# Side-chain replacements in a minibinder against HicA

The target, HicA protein from Desulfovibrionaceae: MATPDPSLPLQPAVRLNSARLRTWQALFVSPSRSDILWSDVKALIHALGGQEIHHHQKTTGSRVRFLLGGVKGFFHRPHPGTVLHKGCVADVREFLIRAKAAA

The starting binder, 83 residues long: MLERYERFQRYLSRRYLEFQELARGEEGERILERMEDEMNRFSDEVDALARRGRLTRRVYRRKERRMERAVARTLRLLRRAAQ

In silico complex, binder last:
């Protein structure tokens, strides 16, 4: 597989509205940002064709499971805040790449 | 202690992605689901104690060690199931 051109930002594999594209772009900025809202990440994953998965008997807990492109991600959501921790940004980035959400 | 907890949560997230690469068939999926339950329980317990101001270094380290053992067990089970 060809390595993406480093002079071009990674593009989403599907067309996104401007709000979702802003979130996508924010996730791929280096160094990792500390101001990305968890709700925006969830909306982006949904716009990419993913979904949040819940177990039958589990409460909505401290971790959230997503399914996107046949790949599962299982992330510690911010609590009590609403902003994604910098370290989690990198993990979301890797999830999106593994799920082939980037062109 | 907050920094340590956040680093460990990142570690768990990365291990989870790796574990799903190792999981094969229904047995692999069941092993992965049990790991998910352990991770969620760990996170729920720590977050609840922290929220109530009852999370001590000693209590946290005990829970972290239990979770580390669950990670090691999950890896062994996944490798065995893949043979």
């Amino acid at each position: 597989m060809a390595t993406p051109d480093p002079s071009l930002p990674l593009q989403p594999a599907v067309r996104l509205n401007s709000a979702r594209l802003r979130t996508w772009q924010a996730l791929f900025v280096s160094p990792s940002r500390s101001d990305i809202l968890w709700s925006d990440v969830k909306a982006l994953i949904h716009a990419l064709g993913g979904q949040e998965i819940h177990h039958h008997q589990k409460t909505t807990g401290s971790r959230v499971r997503f399914l996107l492109g046949g790949v599962k991600g299982f992330f510690h959501r911010p609590h009590p805040g609403t902003v994604l921790h910098k370290g989690c940004v990198a993990d979301v980035r890797e999830f999106l790449i593994r799920a082939k959400a980037a062109a | 202690m907050l920094e340590r907890y956040e680093r460990f949560q990142r570690y768990l997230s990365r291990r989870y992605l790796e574990f799903q690469e190792l999981a094969r068939g229904e047995e692999g999926e069941r092993i992965l689901e049990r790991m998910e339950d352990e991770m969620n329980r760990f996170s729920d317990e720590v977050d609840a104690l922290a929220r109530r101001g009852r999370l001590t270094r000693r209590v946290y380290r005990r829970k972290e060690r239990r979770m580390e053992r669950a990670v090691a067990r999950t890896l062994r089970l996944l490798r065995r199931a893949a043979q």

The binder lays two helices across a site built from HicA's strands, neighbouring loops and a helix. The target's strands present basic R63, R65 and K72 alongside the rings of F74 and H76. Its loops supply S62, H79 and H85, and its helix supplies G87, E94 and R98.

Every structure and binding outcome here comes from computation rather than experiment. Each candidate is made from the best design so far, called the parent sequence, and compared with it.

## D47S

Binder D47, on helix 2, hydrogen-bonds to target S62 and H76 and rests against H79. The predicted affinity of the D47S variant comes out far behind that of the parent sequence, so aspartate stays.

Serine holds no lasting contact, and binder Y5 loses its hydrogen bond to target H76. The shorter, neutral side chain probably cannot bridge the target's loop and strand as the carboxylate does.

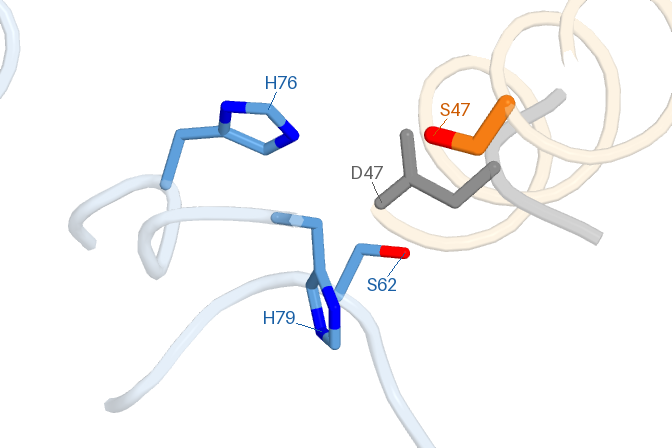
D47S beside target S62, H76 and H79, with the old side chain in gray, the new one in orange and target residues in blue. In every panel, a dashed line is a polar contact in that particular model; the text counts only contacts that most of the models share.

## Q9K

Binder Q9, on helix 1, hydrogen-bonds to target R63 and lies against H76. Q9K is predicted to weaken binding greatly and is dropped.

The candidate cannot be placed reliably on the target, so its contacts are unknown. One plausible cause is repulsion between the new lysine and target R63.

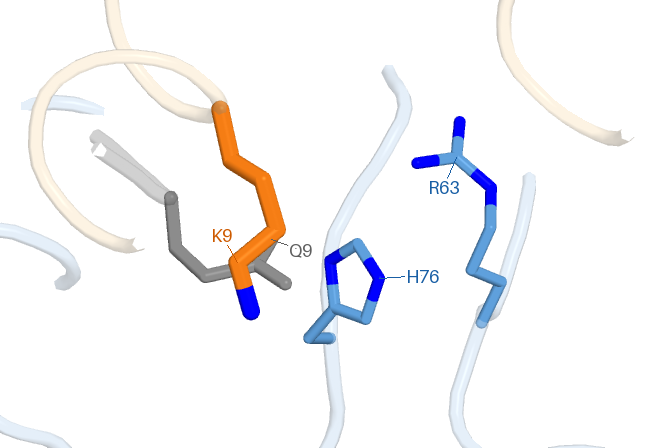
Q9K with target R63 and H76.

## E21L

Binder E21, on helix 1, forms a salt bridge with target R98. Against HicA, E21L makes for an essentially unchanged binder in the prediction, and the parent sequence stands.

Leucine only grazes R98, and binder N40 loses its hydrogen bond to the backbone of target R63. The salt bridge appears to add little, as is common when water competes for both charges.

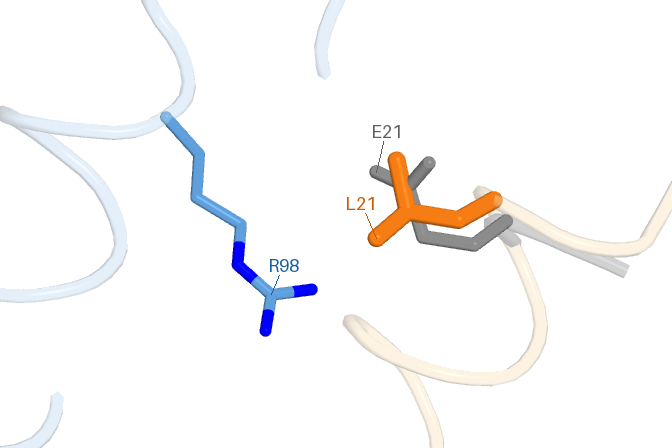
E21L with target R98.

## E18K

Binder E18, on helix 1, has only glancing contact with target R98. The computed affinity conferred by E18K exceeds that of the parent sequence, and the replacement is carried forward.

Lysine engages R98 just as little. Elsewhere, binder D44 gains a hydrogen bond to target T60, while binder Y16 loses contact with target G73 and binder N40 its bond to the backbone of target R63. These shifts do not clearly explain the gain.

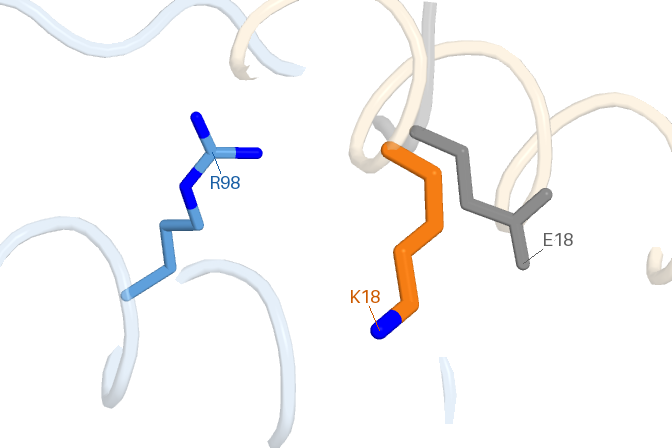
E18K with target R98.

## L12K, Y16L and D47P

Binder L12 brushes target R63, binder Y16 lies against target K72 and F74, and binder D47 hydrogen-bonds to target S62 and H76. Set against the parent sequence, this candidate's modelled affinity comes out far behind, and none of the replacements is kept.

No dependable bound arrangement emerges. A positive charge near R63, the loss of an aromatic ring and a proline within helix 2 could each contribute, but their effects cannot be separated.

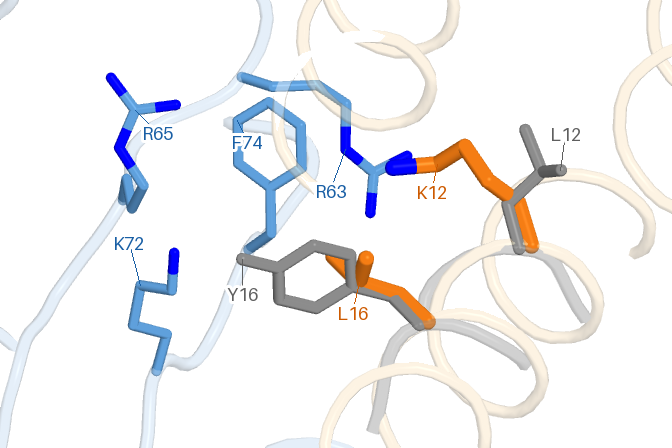
Y16L and L12K, laid onto the earlier design's pose, with target R63, R65, K72 and F74.

## D47Y

Tyrosine takes the place of the binder aspartate that links target S62 and H76. D47Y is expected to weaken binding sharply, so the parent sequence is retained.

The ring settles against target H79 and P80 and hydrogen-bonds to H79, but the original bonds are gone. Binder N40 and S43 also lose their packing against target F74 and R63, respectively. The bulky ring may reach the loop at the cost of unseating helix 2.

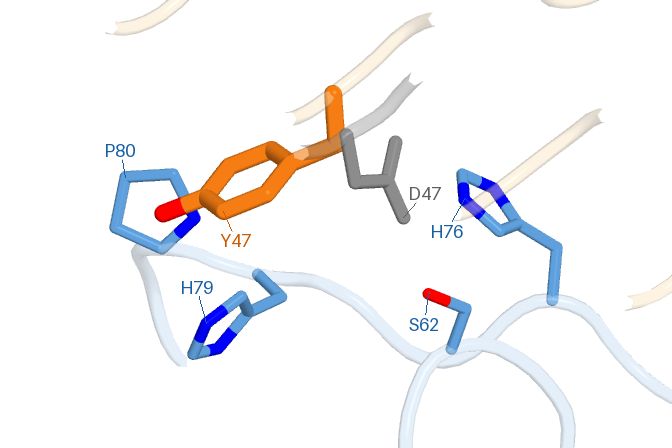
D47Y with target S62, H76, H79 and P80.

## E6S, D37E and D47P

Binder E6 hydrogen-bonds to target H85, binder D37 skims target Q57, and binder D47 bonds to target S62 and H76. Together the replacements make for a much worse predicted binder and are discarded.

None of the new residues keeps a stable hold on HicA, and binder Y5, N40 and S43 lose interactions too. Proline is a reasonable suspect, since it removes the carboxylate and tends to disrupt helices, but this candidate does not isolate it.

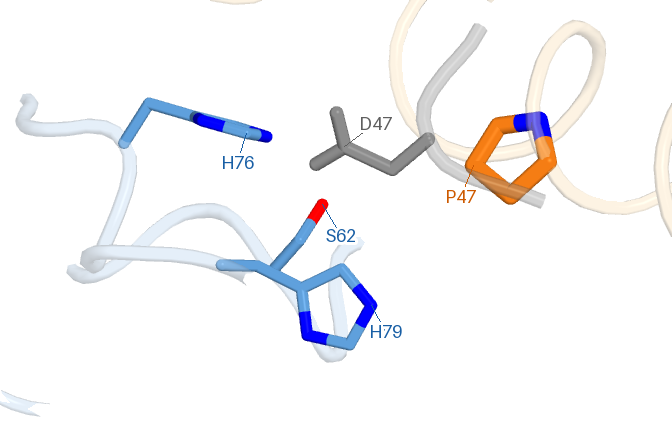
D47P with target S62, H76 and H79.

## L17W

Binder L17, on helix 1, sits against E94 and F95 of the target's helix. The predicted affinity conferred by L17W exceeds that of the parent sequence, so tryptophan is carried forward with K18.

The indole keeps both contacts and extends to target G73 and R98. Nearby, binder S13 trades a hydrogen bond to the backbone of target F74 for one to target D91, while binder R14 and E36 lose salt bridges. The broad ring probably fills the space between the target's helix and strand better than leucine does.

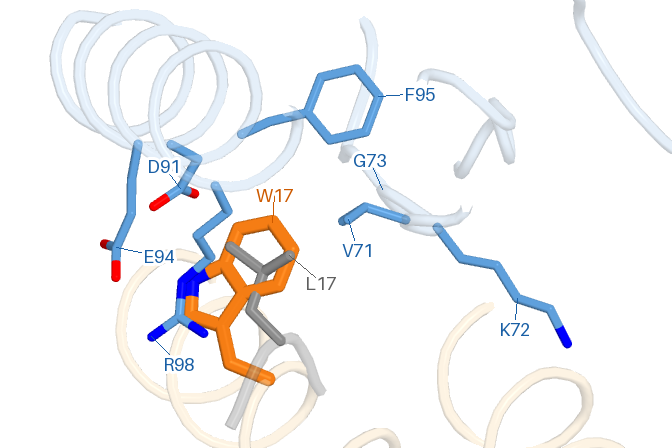
L17W with target V71, K72, G73, D91, E94, F95 and R98.

## E6L, N40D and S43T

Binder E6 touches and hydrogen-bonds to target H85. On helix 2, binder N40 lies against target T59 and G61 and bonds to the backbone of S62 and R63, while binder S43 scarcely reaches target S62, R63 and H76. The candidate's computed affinity comes out ahead, and it becomes the parent sequence.

L6 stays against target H85. D40 forms salt bridges with target K58 and R65 and contacts F74, while T43 fits against target S62, R63 and H76. An acid plausibly suits this basic patch, and threonine's extra methyl may close a gap, but the credit belongs to the replacements as a group.

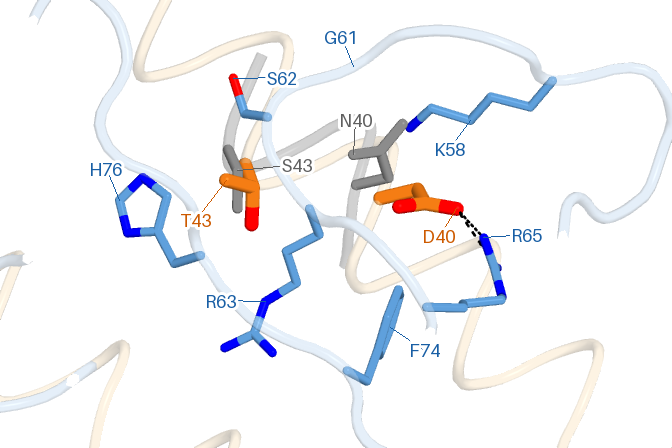
N40D and S43T with target K58, G61, S62, R63, R65, F74 and H76.

## Q9P

Binder Q9 now hydrogen-bonds to target R63 through both side chain and backbone, and still touches target H76. In the prediction, Q9P weakens binding severely, and glutamine stays.

Proline keeps the H76 contact, but the bonds to R63 disappear, including that from binder S13. Proline lacks the backbone NH that a helix needs, so distortion of helix 1 may matter more than any particular lost bond.

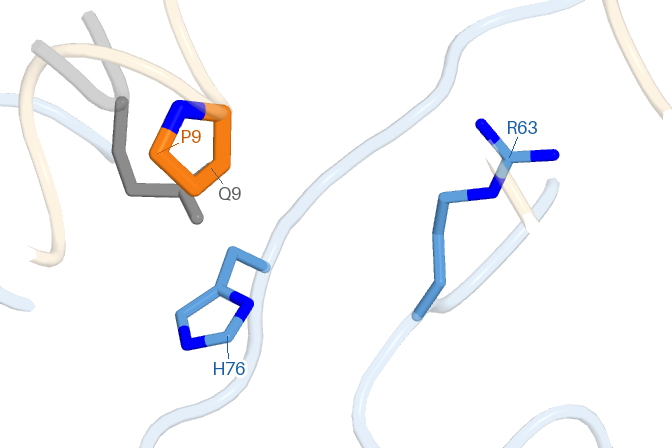
Q9P with target R63 and H76.

## L32K

Binder L32, on helix 2, makes marginal contact with target K72. L32K makes for a binder of about the same modelled strength and is not adopted.

Lysine finds no consistent partner. Binder D37 gains a hydrogen bond to target H55, while binder W17 and R51 lose packing against target G73 and P80, respectively. Position 32 seems peripheral enough for the charge to stay in solvent.

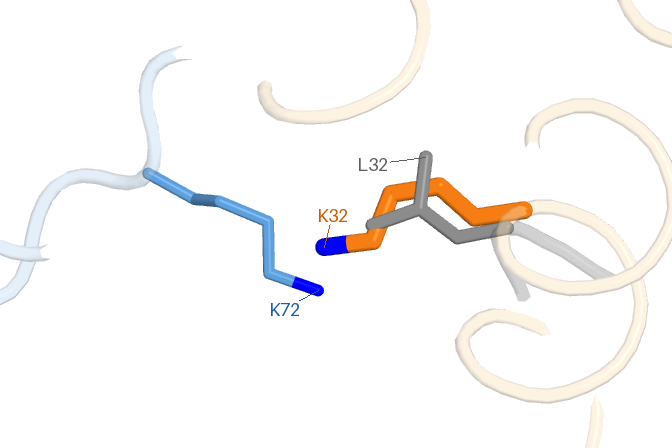
L32K with target K72.

## E21N, D44N and D47E

Binder E21 has no persistent contact in this parent sequence. Binder D44 pairs with target K58 and bonds to the backbone of S62, while binder D47 bonds to target S62 and H76. The expected affinity conferred by these replacements trails that of the parent sequence by a wide margin, and all are dropped.

N21 hydrogen-bonds to target R98 and E47 keeps aspartate's bonding partners, but N44 only brushes the target loop from T60 to S62. The lost salt bridge or glutamate's extra length could be responsible, though neither is tested alone.

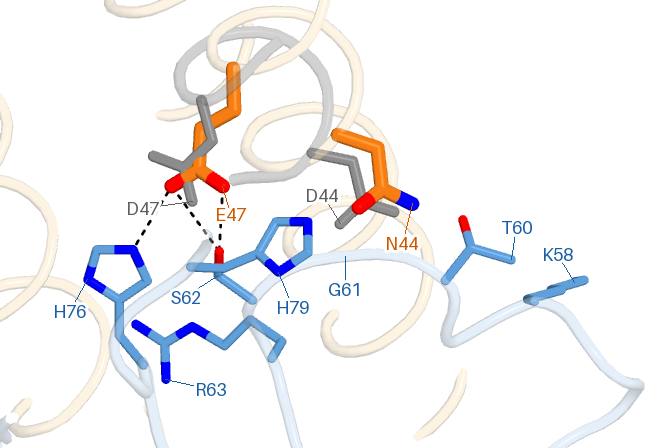
D47E and D44N with target K58, T60, G61, S62, R63, H76 and H79.

## D47N

Binder D47, nestled against target S62 and bonded to it and H76, becomes an amide of nearly the same size. The predicted affinity of D47N comes out far behind, leaving the parent sequence in place.

Asparagine still hydrogen-bonds to both partners, although binder Q9, R10 and S13 lose some contacts. With shape so nearly preserved, the result suggests that the negative charge matters, perhaps by strengthening these bonds on a basic surface.

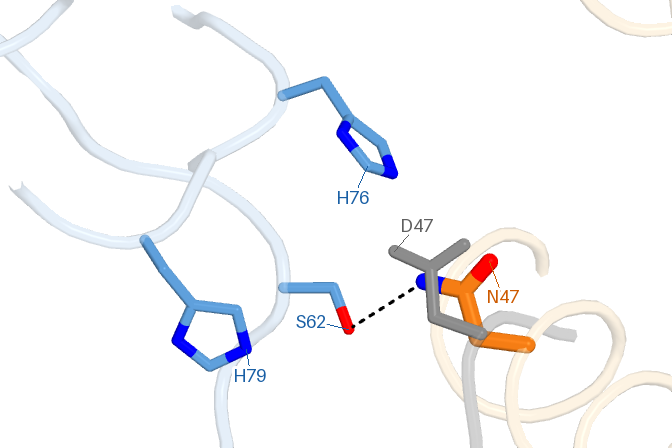
D47N with target S62, H76 and H79.

## M39D

Binder M39, on helix 2, lies across target R63 and F74. M39D is computed to weaken binding, so methionine is retained.

Aspartate gains a salt bridge with R63 but gives up the packing, and R63 loses hydrogen bonds to binder S13 and the backbone of binder Q9. Nonpolar cover over the target's F74 seems worth more here than another charge pair.

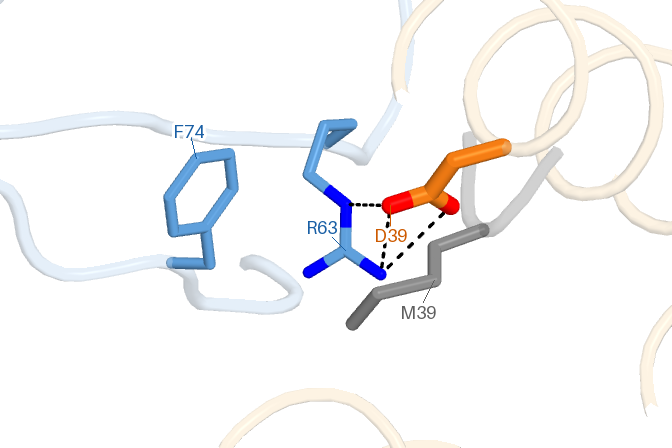
M39D with target R63 and F74.

## Y5D, W17Y and D47E

Binder Y5 rests against target H76, binder W17 spans target G73, E94, F95 and R98, and binder D47 bonds to target S62 and H76. The combination makes for a far poorer binder in the model and is set aside.

D5 has no regular contact, and E47 bonds to target S62 but no longer to H76. Y17 keeps tryptophan's partners and adds target V71. The losses around H76 offer a likely explanation, although no single replacement can be blamed.

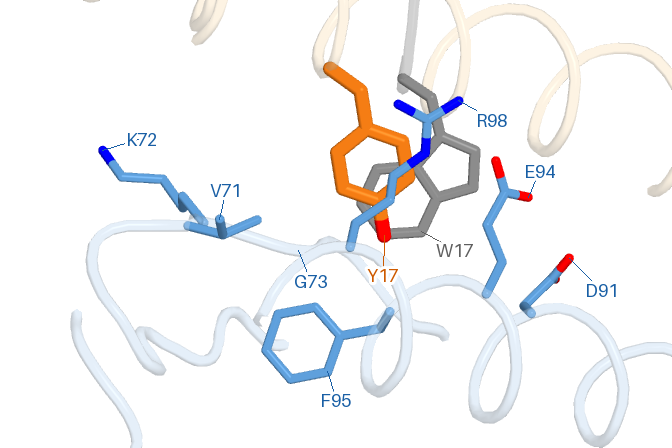
W17Y with target V71, K72, G73, D91, E94, F95 and R98.

## T43I

Binder T43 is tucked against target S62, R63 and H76. The predicted affinity conferred by T43I falls far short of that of the parent sequence, and threonine stays.

The modelled complex is too uncertain to reveal contacts. Since both serine and threonine are accommodated, isoleucine may be too large for this polar spot, or the hydroxyl may be needed.

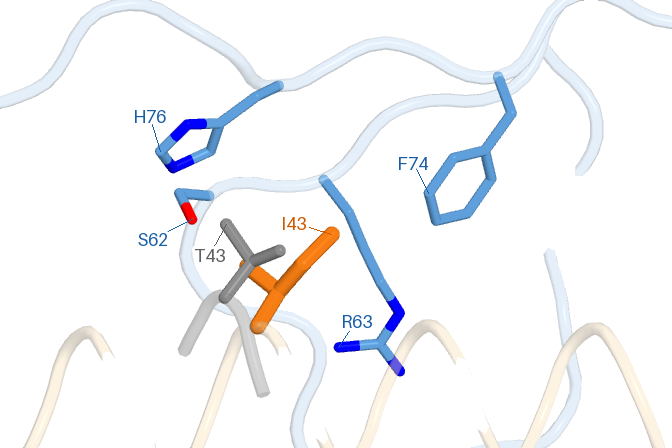
T43I with target S62, R63, F74 and H76.

## Q9I

Isoleucine replaces binder Q9, which bonds to target R63 and leans on H76. The computed affinity of Q9I comes out about even with that of the parent sequence, which is kept.

Isoleucine preserves the H76 contact without bonding to R63. Binder L6 also reaches target H76, and binder S13 trades its bonds to target R63 and D91 for one to the backbone of F74. Glutamine's hydrogen bonds thus look dispensable, which suggests that lysine suffers from its charge and proline from its backbone geometry.

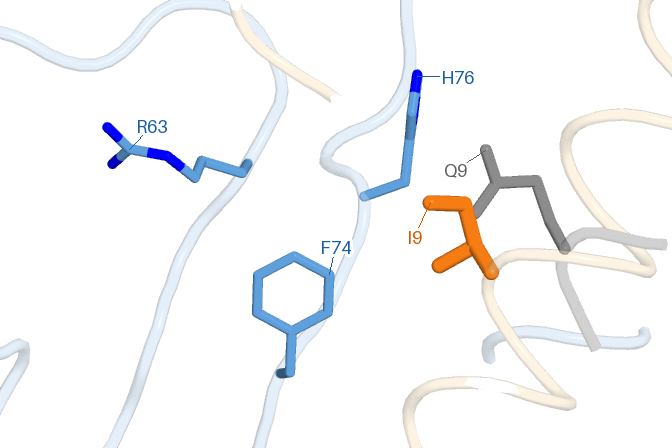
Q9I with target R63, F74 and H76.

## The resulting design

The best design overall carries E6L, L17W, E18K, N40D and S43T: MLERYLRFQRYLSRRYWKFQELARGEEGERILERMEDEMDRFTDEVDALARRGRLTRRVYRRKERRMERAVARTLRLLRRAAQ

Its predicted binding is far better than that of the starting binder, and its interface is modelled with confidence.

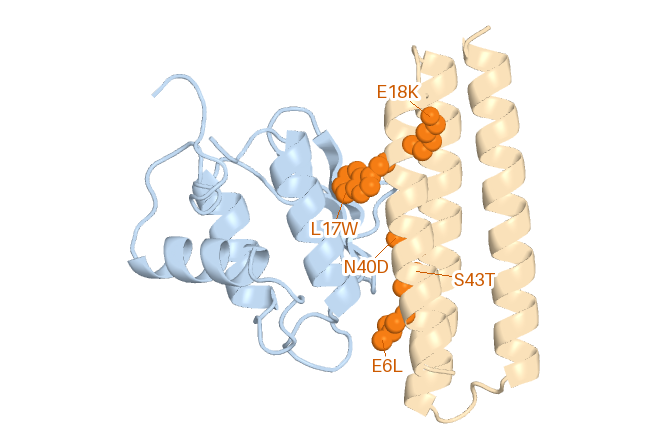
The whole final complex, with the target in pale blue, the binder in pale orange and side chains that differ from the start as orange spheres.

## What HicA wants from a binder

On binder helix 2, the predictions favor acids facing the target's basic strands and loop. The clearest preference is for aspartate at 47, bonded to target S62 and H76, where even asparagine is costly. Binder E36, D40 and D44 form salt bridges among target K58, R65 and K72, although their separate contributions are untested. Between these acids, the predictions favor nonpolar methionine at 39, over target F74, and a small hydroxyl-bearing residue such as threonine at 43.

On binder helix 1, they favor a large aromatic at 17, with tryptophan reaching from target G73 to F95, and an uncharged, helix-compatible residue at 9 against target H76. Binder Y16 adds cover over target K72 and F74. Lysine is preferred to glutamate at 18 for unclear reasons, while positions 21 and 32 tolerate the single replacements tried.

The changes to avoid in the binder, according to the predictions, are replacing D47, putting proline in the interface helices, and placing lysine at 9, aspartate at 39 or isoleucine at 43.